Side-chain swaps in a nanobody against an archaeal NFACT domain

An aspartate in a loop was the only acidic residue of the site, which otherwise offered lysines, histidines and hydrophobic side chains, mostly on strands and loops. The target was an NFACT RNA-binding domain-containing protein from Archaea, and the binder was a 126-residue nanobody (VHH).

Target sequence: MKFREILTDRGTIIFAGRNARNNEELVKQARKEEEVFHTDAPGSPFVNIKGKVCREDLKKAAIFCAAYSKDWKKNKSDIVVHRFKGKDIYKDTGMKIGTFGVKKLKSIKVKKKDIQEFLKRWEVI

Starting nanobody: EVQLVESGGGLVQPGGSLRLSCAASGFTLSEYIMSWVRQAPGKGLEWIGRIDIAGFTKYNPSLKSLVTISRDNSKNTLYLQMNSLRAEDTATYYCARLDAILGDGGLNPLAGLKYWGQGTTVTVSS

Folding the sequences together gives this model.
């Protein structure tokens, strides 16, 4: 199964997982210094920005993560998204498929309006 | 070596306020997710809240109006401000360094508690 994907105006590729097993594949291919995202609530895609990042890429990836989350489907409100590096993700024995430990993270609040605009404008494949 | 030392506990009257401190050594506190938990006598652990690297806080909904987590990065110290204390707030209070558990099964705020302080006891009594 392929990842959800967007190509930004600057040519940056951003991947999103489709389900728990696809999130495993997404995390496996994330490079150590690359940015990864997941919402604060369960039922989120993991999202990975490929290559060099700018501020706009970070914002877009966080919005992408929120837009395809169960939290958004249920609540249609502002969503807290966590941002971390590939090197800070680990998998212990006994963790369910699509579940990971993350040592260090930062949080970003994604506005409802930005999620709505993203869903209107971007064709995600 | 990672160490966490809680302080500021003691006897307090109902309705009172108290600020607990957690001094961290062996690591930079602001680079990790930090949490407060408590354990009332004869009860299990109860999660109070956390603060992440960016300073975002999240609280146990049942305690949100009573508590505030903050930190002072220059002192490598975490704080828990508690207000309007009640007898049921009598507990040993611990600070902890936590890993986030993210995915399909939900965030367990008590999972990954590897580094704990010894705790500081708060007694709310007349």
């Amino acid at each position: 199964m392929k990842f959800r994907e967007i190509l930004t105006d600057r040519g940056t590729i951003i991947f999103a997982g489709r389900n728990a097993r696809n999130n495993e594949e997404l995390v496996k291919q994330a490079r150590k210094e690359e940015e990864v995202f997941h919402t604060d609530a369960p039922g989120s895609p993991f999202v990975n920005i490929k290559g060099k990042v700018c501020r706009e890429d970070l914002k877009k990836a966080a919005i992408f993560c929120a837009a395809y989350s169960k939290d958004w489907k249920k609540n249609k409100s502002d969503i807290v998204v966590h941002r971390f590096k590939g090197k800070d993700i680990y998998k212990d024995t006994g963790m369910k498929i699509g579940t990971f430990g993350v040592k260090k993270l930062k949080s970003i609040k994604v506005k409802k309006k930005d999620i709505q605009e993203f869903l209107k404008r971007w064709e995600v494949i | 070596e990672v160490q966490l030392v809680e302080s500021g506990g003691g006897l307090v009257q109902p309705g009172g306020s108290l600020r607990l401190s957690c001094a961290a050594s062996g690591f930079t506190l602001s680079e990790y997710i930090m949490s407060w938990v408590r354990q009332a006598p004869g009860k299990g652990l109860e999660w109070i809240g956390r603060i992440d690297i960016a300073g975002f806080t999240k609280y146990n909904p049942s305690l949100k109006s009573l508590v505030t987590i903050s930190r002072d990065n220059s002192k490598n110290t975490l704080y828990l401000q508690m207000n309007s204390l009640r007898a049921e707030d009598t507990a040993t209070y611990y600070c902890a360094r936590l890993d986030a558990i993210l995915g399909d099964g939900g965030l367990n705020p008590l999972a990954g508690l590897k580094y704990w302080g010894q705790g500081t006891t708060v007694t709310v009594s007349s």

All structures and changes in binding were computed, and none was measured. Numbering runs sequentially along each chain, not by an antibody scheme, and residues belong to the nanobody unless marked as the target's. Each mutant was made from and compared with the current lead, initially the starting nanobody.

The first mutant had serine in place of Asp52, a CDR2 residue that lay against target Leu105 and hydrogen-bonded to target Ser107. Its predicted classification was affinity-reducing. No reliable pose emerged, so the idea that serine was too short to keep those contacts remained an inference.

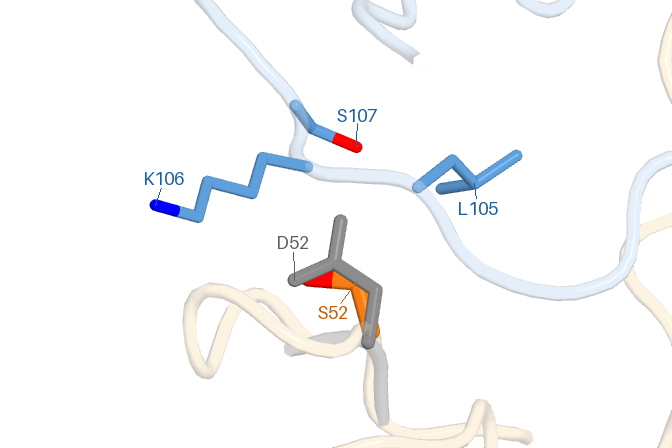
Serine in place of Asp52, overlaid on the earlier pose, with the old side chain gray, the new one orange, and target Leu105, Lys106 and Ser107 blue. The close-ups each come from a single predicted structure, whose polar contacts are dashed; some don't hold up in repeat predictions, and the text doesn't count them.

Next came tyrosine in place of Leu102. This CDR3 leucine nestled among target His38, His82, Phe84 and Val102, and its backbone hydrogen-bonded to that of target Phe100. The swap appeared detrimental to predicted binding. The mutant could not be placed with confidence; a rigid ring with a polar tip may have fitted that pocket poorly.

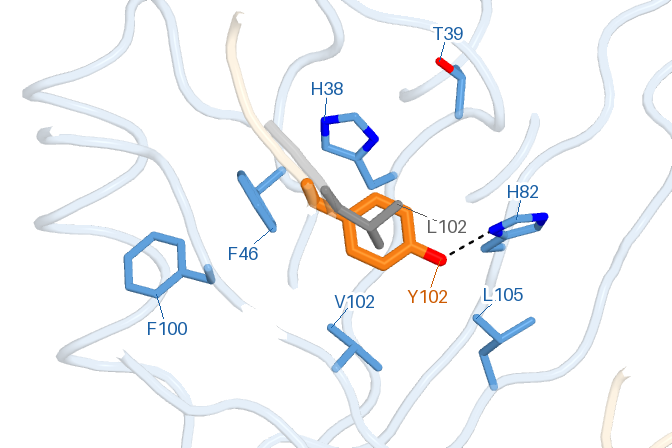
Tyrosine in place of Leu102, with target His38, His82, Phe100 and Val102.

In CDR1, glutamate was tried in place of Tyr32, which rested against target Lys104. When it was introduced, the modelled complex was far tighter. Glu32 formed a salt bridge with that lysine, which also gained a hydrogen bond from the Glu31 backbone and packing from Ile33. Farther off, Arg50 gained a hydrogen bond to target His82. A carboxylate probably suited the positive lysine better than a ring had. This mutant became the current lead.

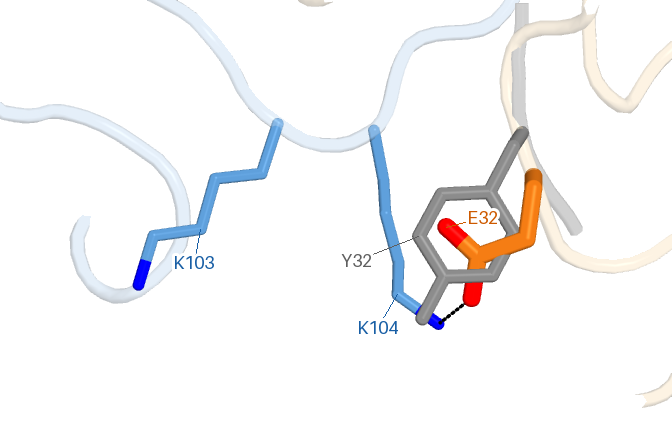
Glutamate in place of Tyr32, with target Lys103 and Lys104.

Another mutant had asparagine in place of Leu102, the residue seated among target His38, His82, Phe84 and Val102. The prediction classed it as strongly affinity-reducing. The nanobody adopted a different pose, in which Asn102 only grazed target Leu7. Asparagine is close to leucine in size but polar, which suggested that the pocket needed a hydrophobic occupant.

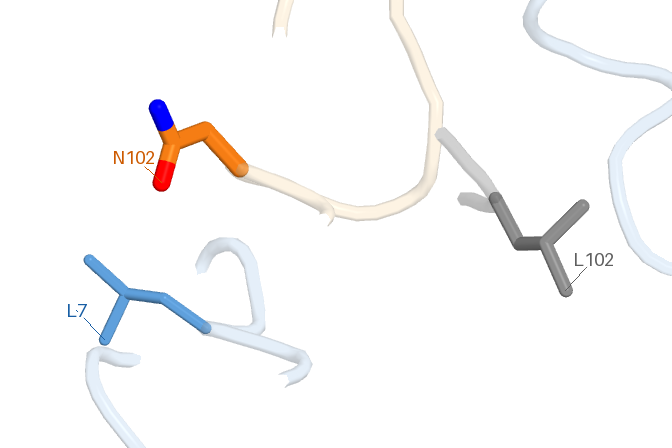
Asparagine in place of Leu102, with target Leu7 and the earlier nanobody overlaid on the new pose.

Tyrosine in place of Leu102 was then tried with Glu32 present, the leucine still holding its pocket and its backbone bond to target Phe100. The swap appeared highly detrimental to computed binding. Again there was no trustworthy pose to inspect, although a mismatch in shape and polarity was plausible.

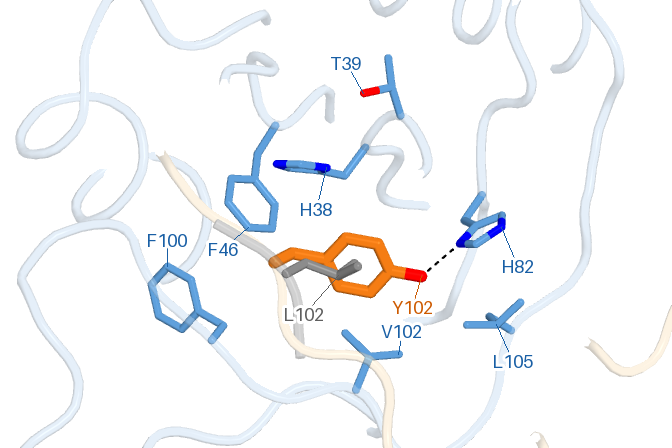
Tyrosine in place of Leu102 in the Glu32 background, with target His38, His82, Phe100 and Val102.

Threonine went in place of Phe56, a CDR2 residue that leaned on target Ser107. With this swap, the predicted complex was weaker. Thr56 still touched the serine, but Glu31 and Glu32 lost their bonds to target Lys104. The larger ring may have helped hold the nanobody at an angle that let CDR1 reach the lysine.

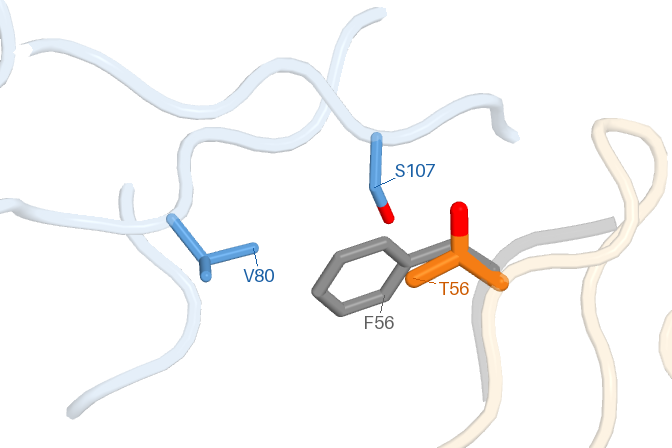
Threonine in place of Phe56, with target Val80 and Ser107.

The next swap was asparagine in place of Arg50, which made a salt bridge from CDR2 to target Asp40 and a hydrogen bond to target His82. Its computed classification was affinity-reducing. Asn50 kept no lasting contact, presumably being too short and lacking the charge. Leu107 gained packing against target Pro42, but Glu31, Glu32 and Ile33 lost their contacts with target Lys104.

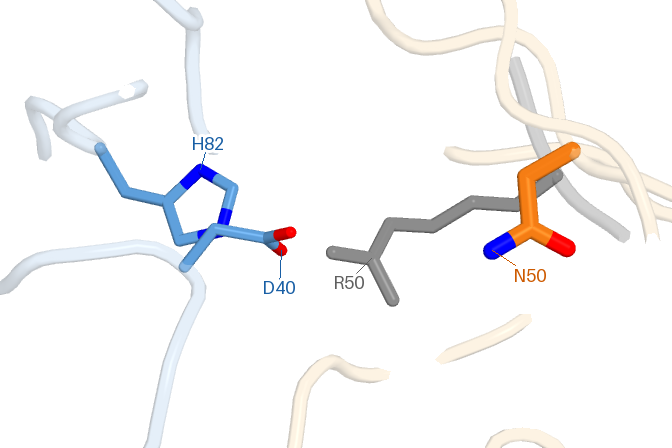
Asparagine in place of Arg50, with target Asp40 and His82.

Serine was put in place of Asp104, a CDR3 residue that only skimmed target Ala20, Pro42, Gly43, Gly98 and Thr99. This appeared inconsequential for predicted binding, and the swap was not kept. Ser104 made similarly faint contacts, so neither side chain seemed to contribute much.

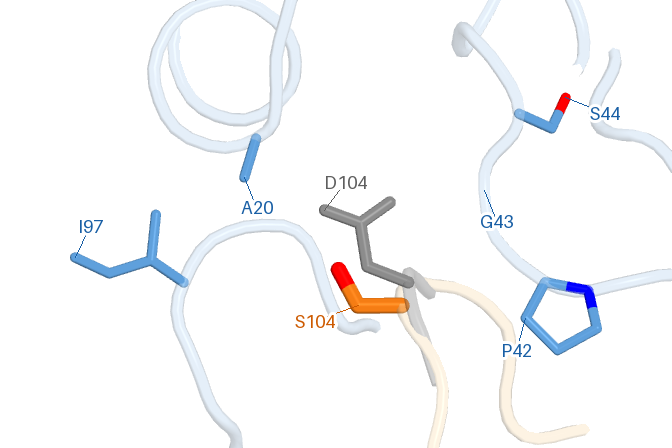
Serine in place of Asp104, with target Ala20, Pro42, Gly43 and Ile97.

Also in CDR3, valine was tried in place of Leu107, which brushed target Thr99. When it was introduced, the modelled complex was about as tight as before, and the current lead stood. Val107 had no persistent contact, while the Asp104 backbone gained a hydrogen bond to target Thr99. The leucine probably had little contact to lose.

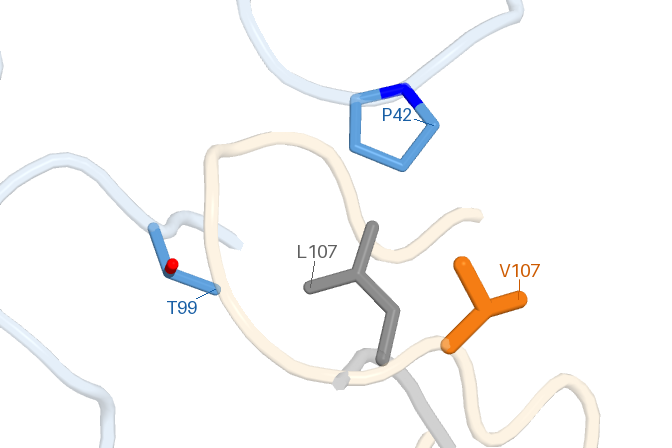
Valine in place of Leu107, with target Pro42 and Thr99.

The following mutant carried valine in place of Ala100, a CDR3 residue joined to target Val102 by a hydrogen bond between backbones. It was classed as affinity-enhancing in the prediction. Val100 kept that bond and added packing against target Leu105, although Arg50 lost its hydrogen bond to target His82. The branched side chain likely covered hydrophobic surface that a methyl group could not reach. Val100 joined Glu32 in the current lead.

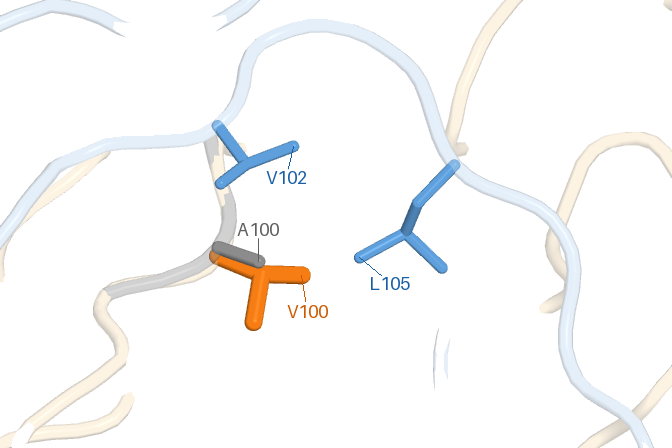
Valine in place of Ala100, with target Val102 and Leu105.

Glutamate then went in place of Gly105, a CDR3 residue in light contact with target Pro42. The swap appeared beneficial to modelled binding and was carried forward. Glu105 only grazed target Pro42 and Lys96. Attraction to the lysine's charge was possible, but such faint contacts did not explain the gain.

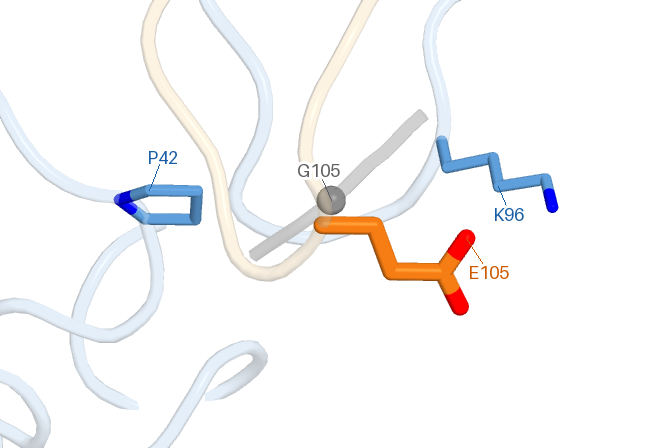
Glutamate in place of Gly105, with target Pro42 and Lys96.

Glycine was tried in place of Asp99, which hydrogen-bonded from CDR3 to target Tyr90 and pressed against target Tyr90, Val102 and Lys103. Once it was introduced, the computed complex was weaker. Gly99 retained only a trace of contact with target Val102, though Ile33 picked up target Lys103. Losing the side chain's contacts, and perhaps loosening the loop, was the likely cost.

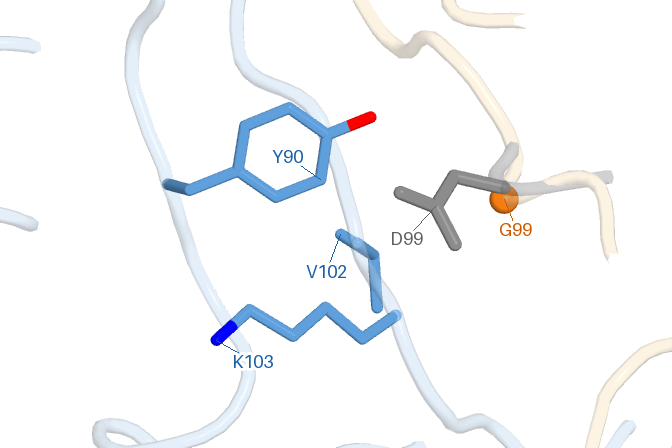
Glycine in place of Asp99, with target Tyr90, Val102 and Lys103.

In CDR2, histidine went in place of Ala54, which sat against target Lys106. The predicted classification was strongly affinity-reducing. Yet His54 packed against target Lys106 and Ser107 and hydrogen-bonded to the serine's backbone, so the contacts did not account for the result. Fitting a bulky polar ring there may have cost more than it returned.

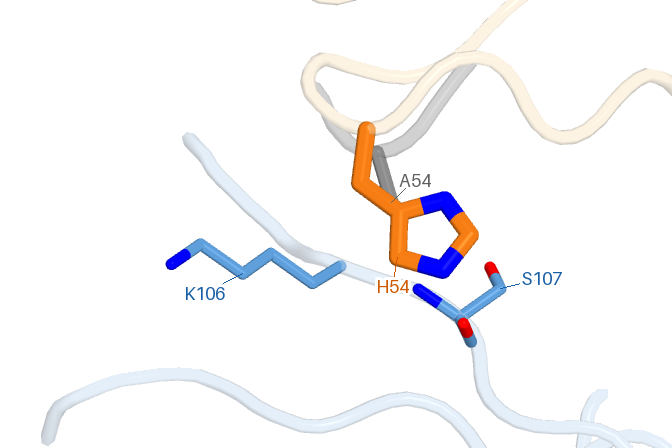
Histidine in place of Ala54, with target Lys106 and Ser107.

Tryptophan was put in place of Leu102, still surrounded by target His38, His82, Phe84 and Val102. It appeared highly detrimental to predicted binding. Trp102 kept the backbone bond to target Phe100, lay against target His38, Asp40, Ala41 and His82, and hydrogen-bonded to the last of these. Lys58 also gained a bond to the backbone of target Asp40, and Ile101 met target Met95. However, the packing against target Phe84 and Val102 was gone, suggesting that the large ring could not settle into the hydrophobic part of the pocket.

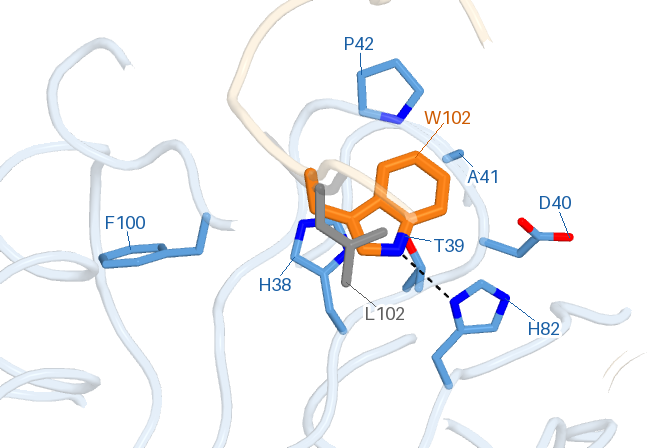
Tryptophan in place of Leu102, with target His38, Asp40, Ala41, His82 and Phe100.

Aspartate was tried in place of Ile53, a CDR2 residue that ran along target Lys104, Leu105 and Lys106 and shared a backbone hydrogen bond with that leucine. With the swap introduced, the modelled complex was weaker. Asp53 made only glancing contacts, Glu32 and Ile33 lost their hold on target Lys104, and Asp52 came off target Leu105. New contacts from Phe56 to target Lys109 and from Lys58 to the backbone of target Asp40 did not compensate. Despite the nearby lysines, this position seemed to need nonpolar packing more than negative charge.

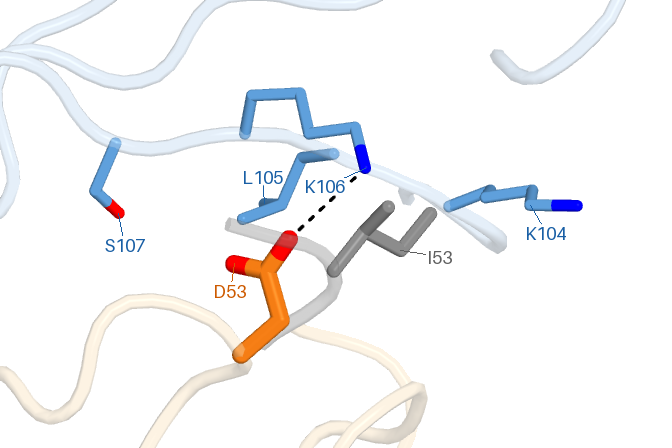
Aspartate in place of Ile53, with target Lys104, Leu105, Lys106 and Ser107.

Another mutant had arginine in place of Lys114, a CDR3 residue that just reached target Tyr90. Its computed classification was affinity-neutral, and it was set aside. Arg114 brushed target Lys103 instead. Exchanging one positive side chain for another at the rim probably changed little.

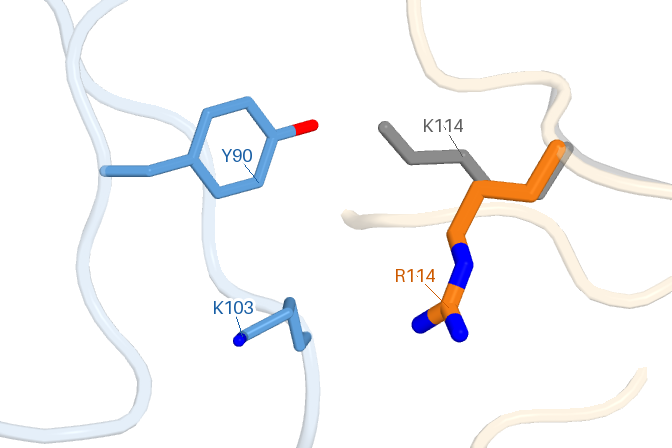
Arginine in place of Lys114, with target Tyr90 and Lys103.

Glutamine went in place of Asp104, then in faint contact with target Ala20, Pro42, Gly43 and Thr99. The swap appeared inconsequential for modelled binding and was not retained. Gln104 did pack against target Ala20, but, as with serine, the position seemed tolerant of a different polar side chain.

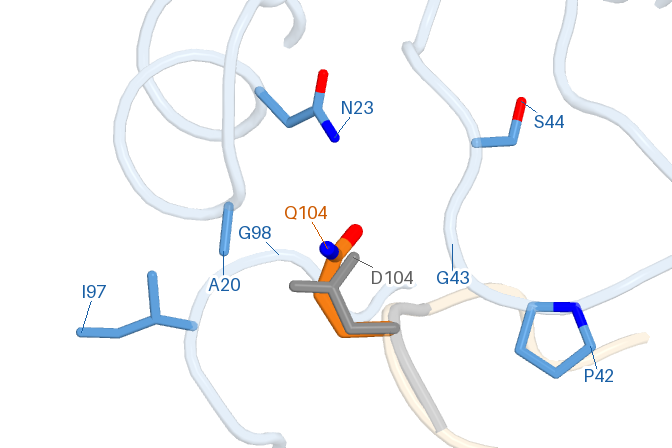
Glutamine in place of Asp104, with target Ala20, Asn23, Pro42 and Gly43.

Alanine was put back in place of Val100, which touched target Leu105 and bonded to the backbone of target Val102. When it was reintroduced, the predicted complex was weaker, so valine stayed. Ala100 kept the backbone bond but lost the leucine contact, supporting the inference that this packing was valine's contribution.

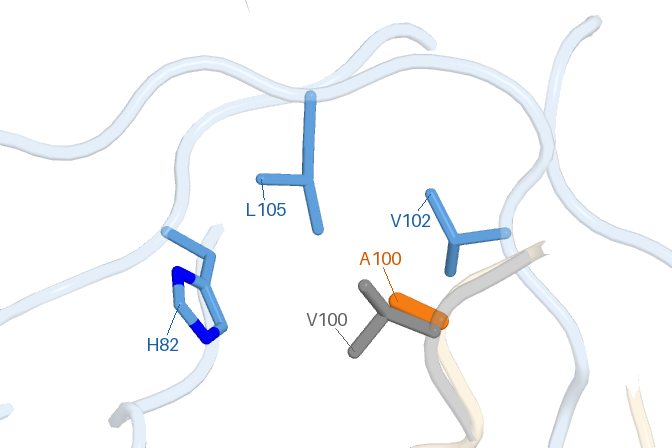
Alanine in place of Val100, with target His82, Val102 and Leu105.

The best design overall carried glutamate in place of Tyr32, valine in place of Ala100 and glutamate in place of Gly105. Its predicted binding was far better than that of the starting nanobody, and its interface was modelled with confidence.

Final nanobody: EVQLVESGGGLVQPGGSLRLSCAASGFTLSEEIMSWVRQAPGKGLEWIGRIDIAGFTKYNPSLKSLVTISRDNSKNTLYLQMNSLRAEDTATYYCARLDVILGDEGLNPLAGLKYWGQGTTVTVSS

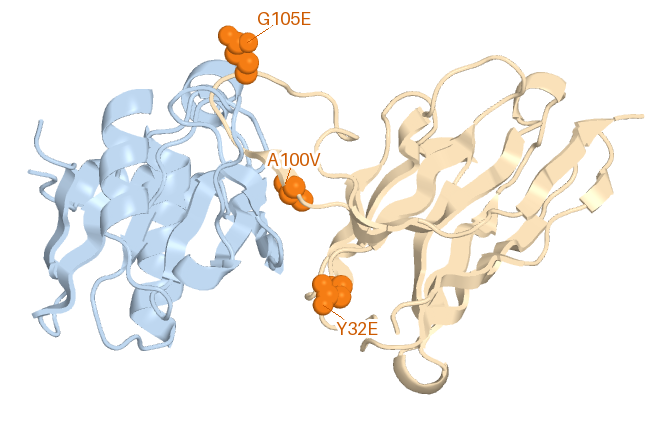
The whole final complex, with the target pale blue, the nanobody pale orange, and the swapped side chains Glu32, Val100 and Glu105 as orange spheres.

The predictions favored a binder that placed Leu102 in the pocket formed by target His38, His82, Phe84 and Val102, and the branched hydrophobic Ile53 and Val100 against target Leu105, with all three also hydrogen-bonding to the target's backbone. Around them, the predictions favored matched polar partners: Glu32 for target Lys104, Arg50 for target Asp40, Asp52 for target Ser107 and Asp99 for target Tyr90. They also preferred phenylalanine to threonine at position 56 and, for unclear reasons, glutamate to glycine at 105, while positions 104, 107 and 114 tolerated the swaps tried. They argued against aromatic or polar side chains at 102, a bulky histidine at 54, an acid at 53 and shortened side chains at 50, 52 or 99, even where a swap brought new contacts.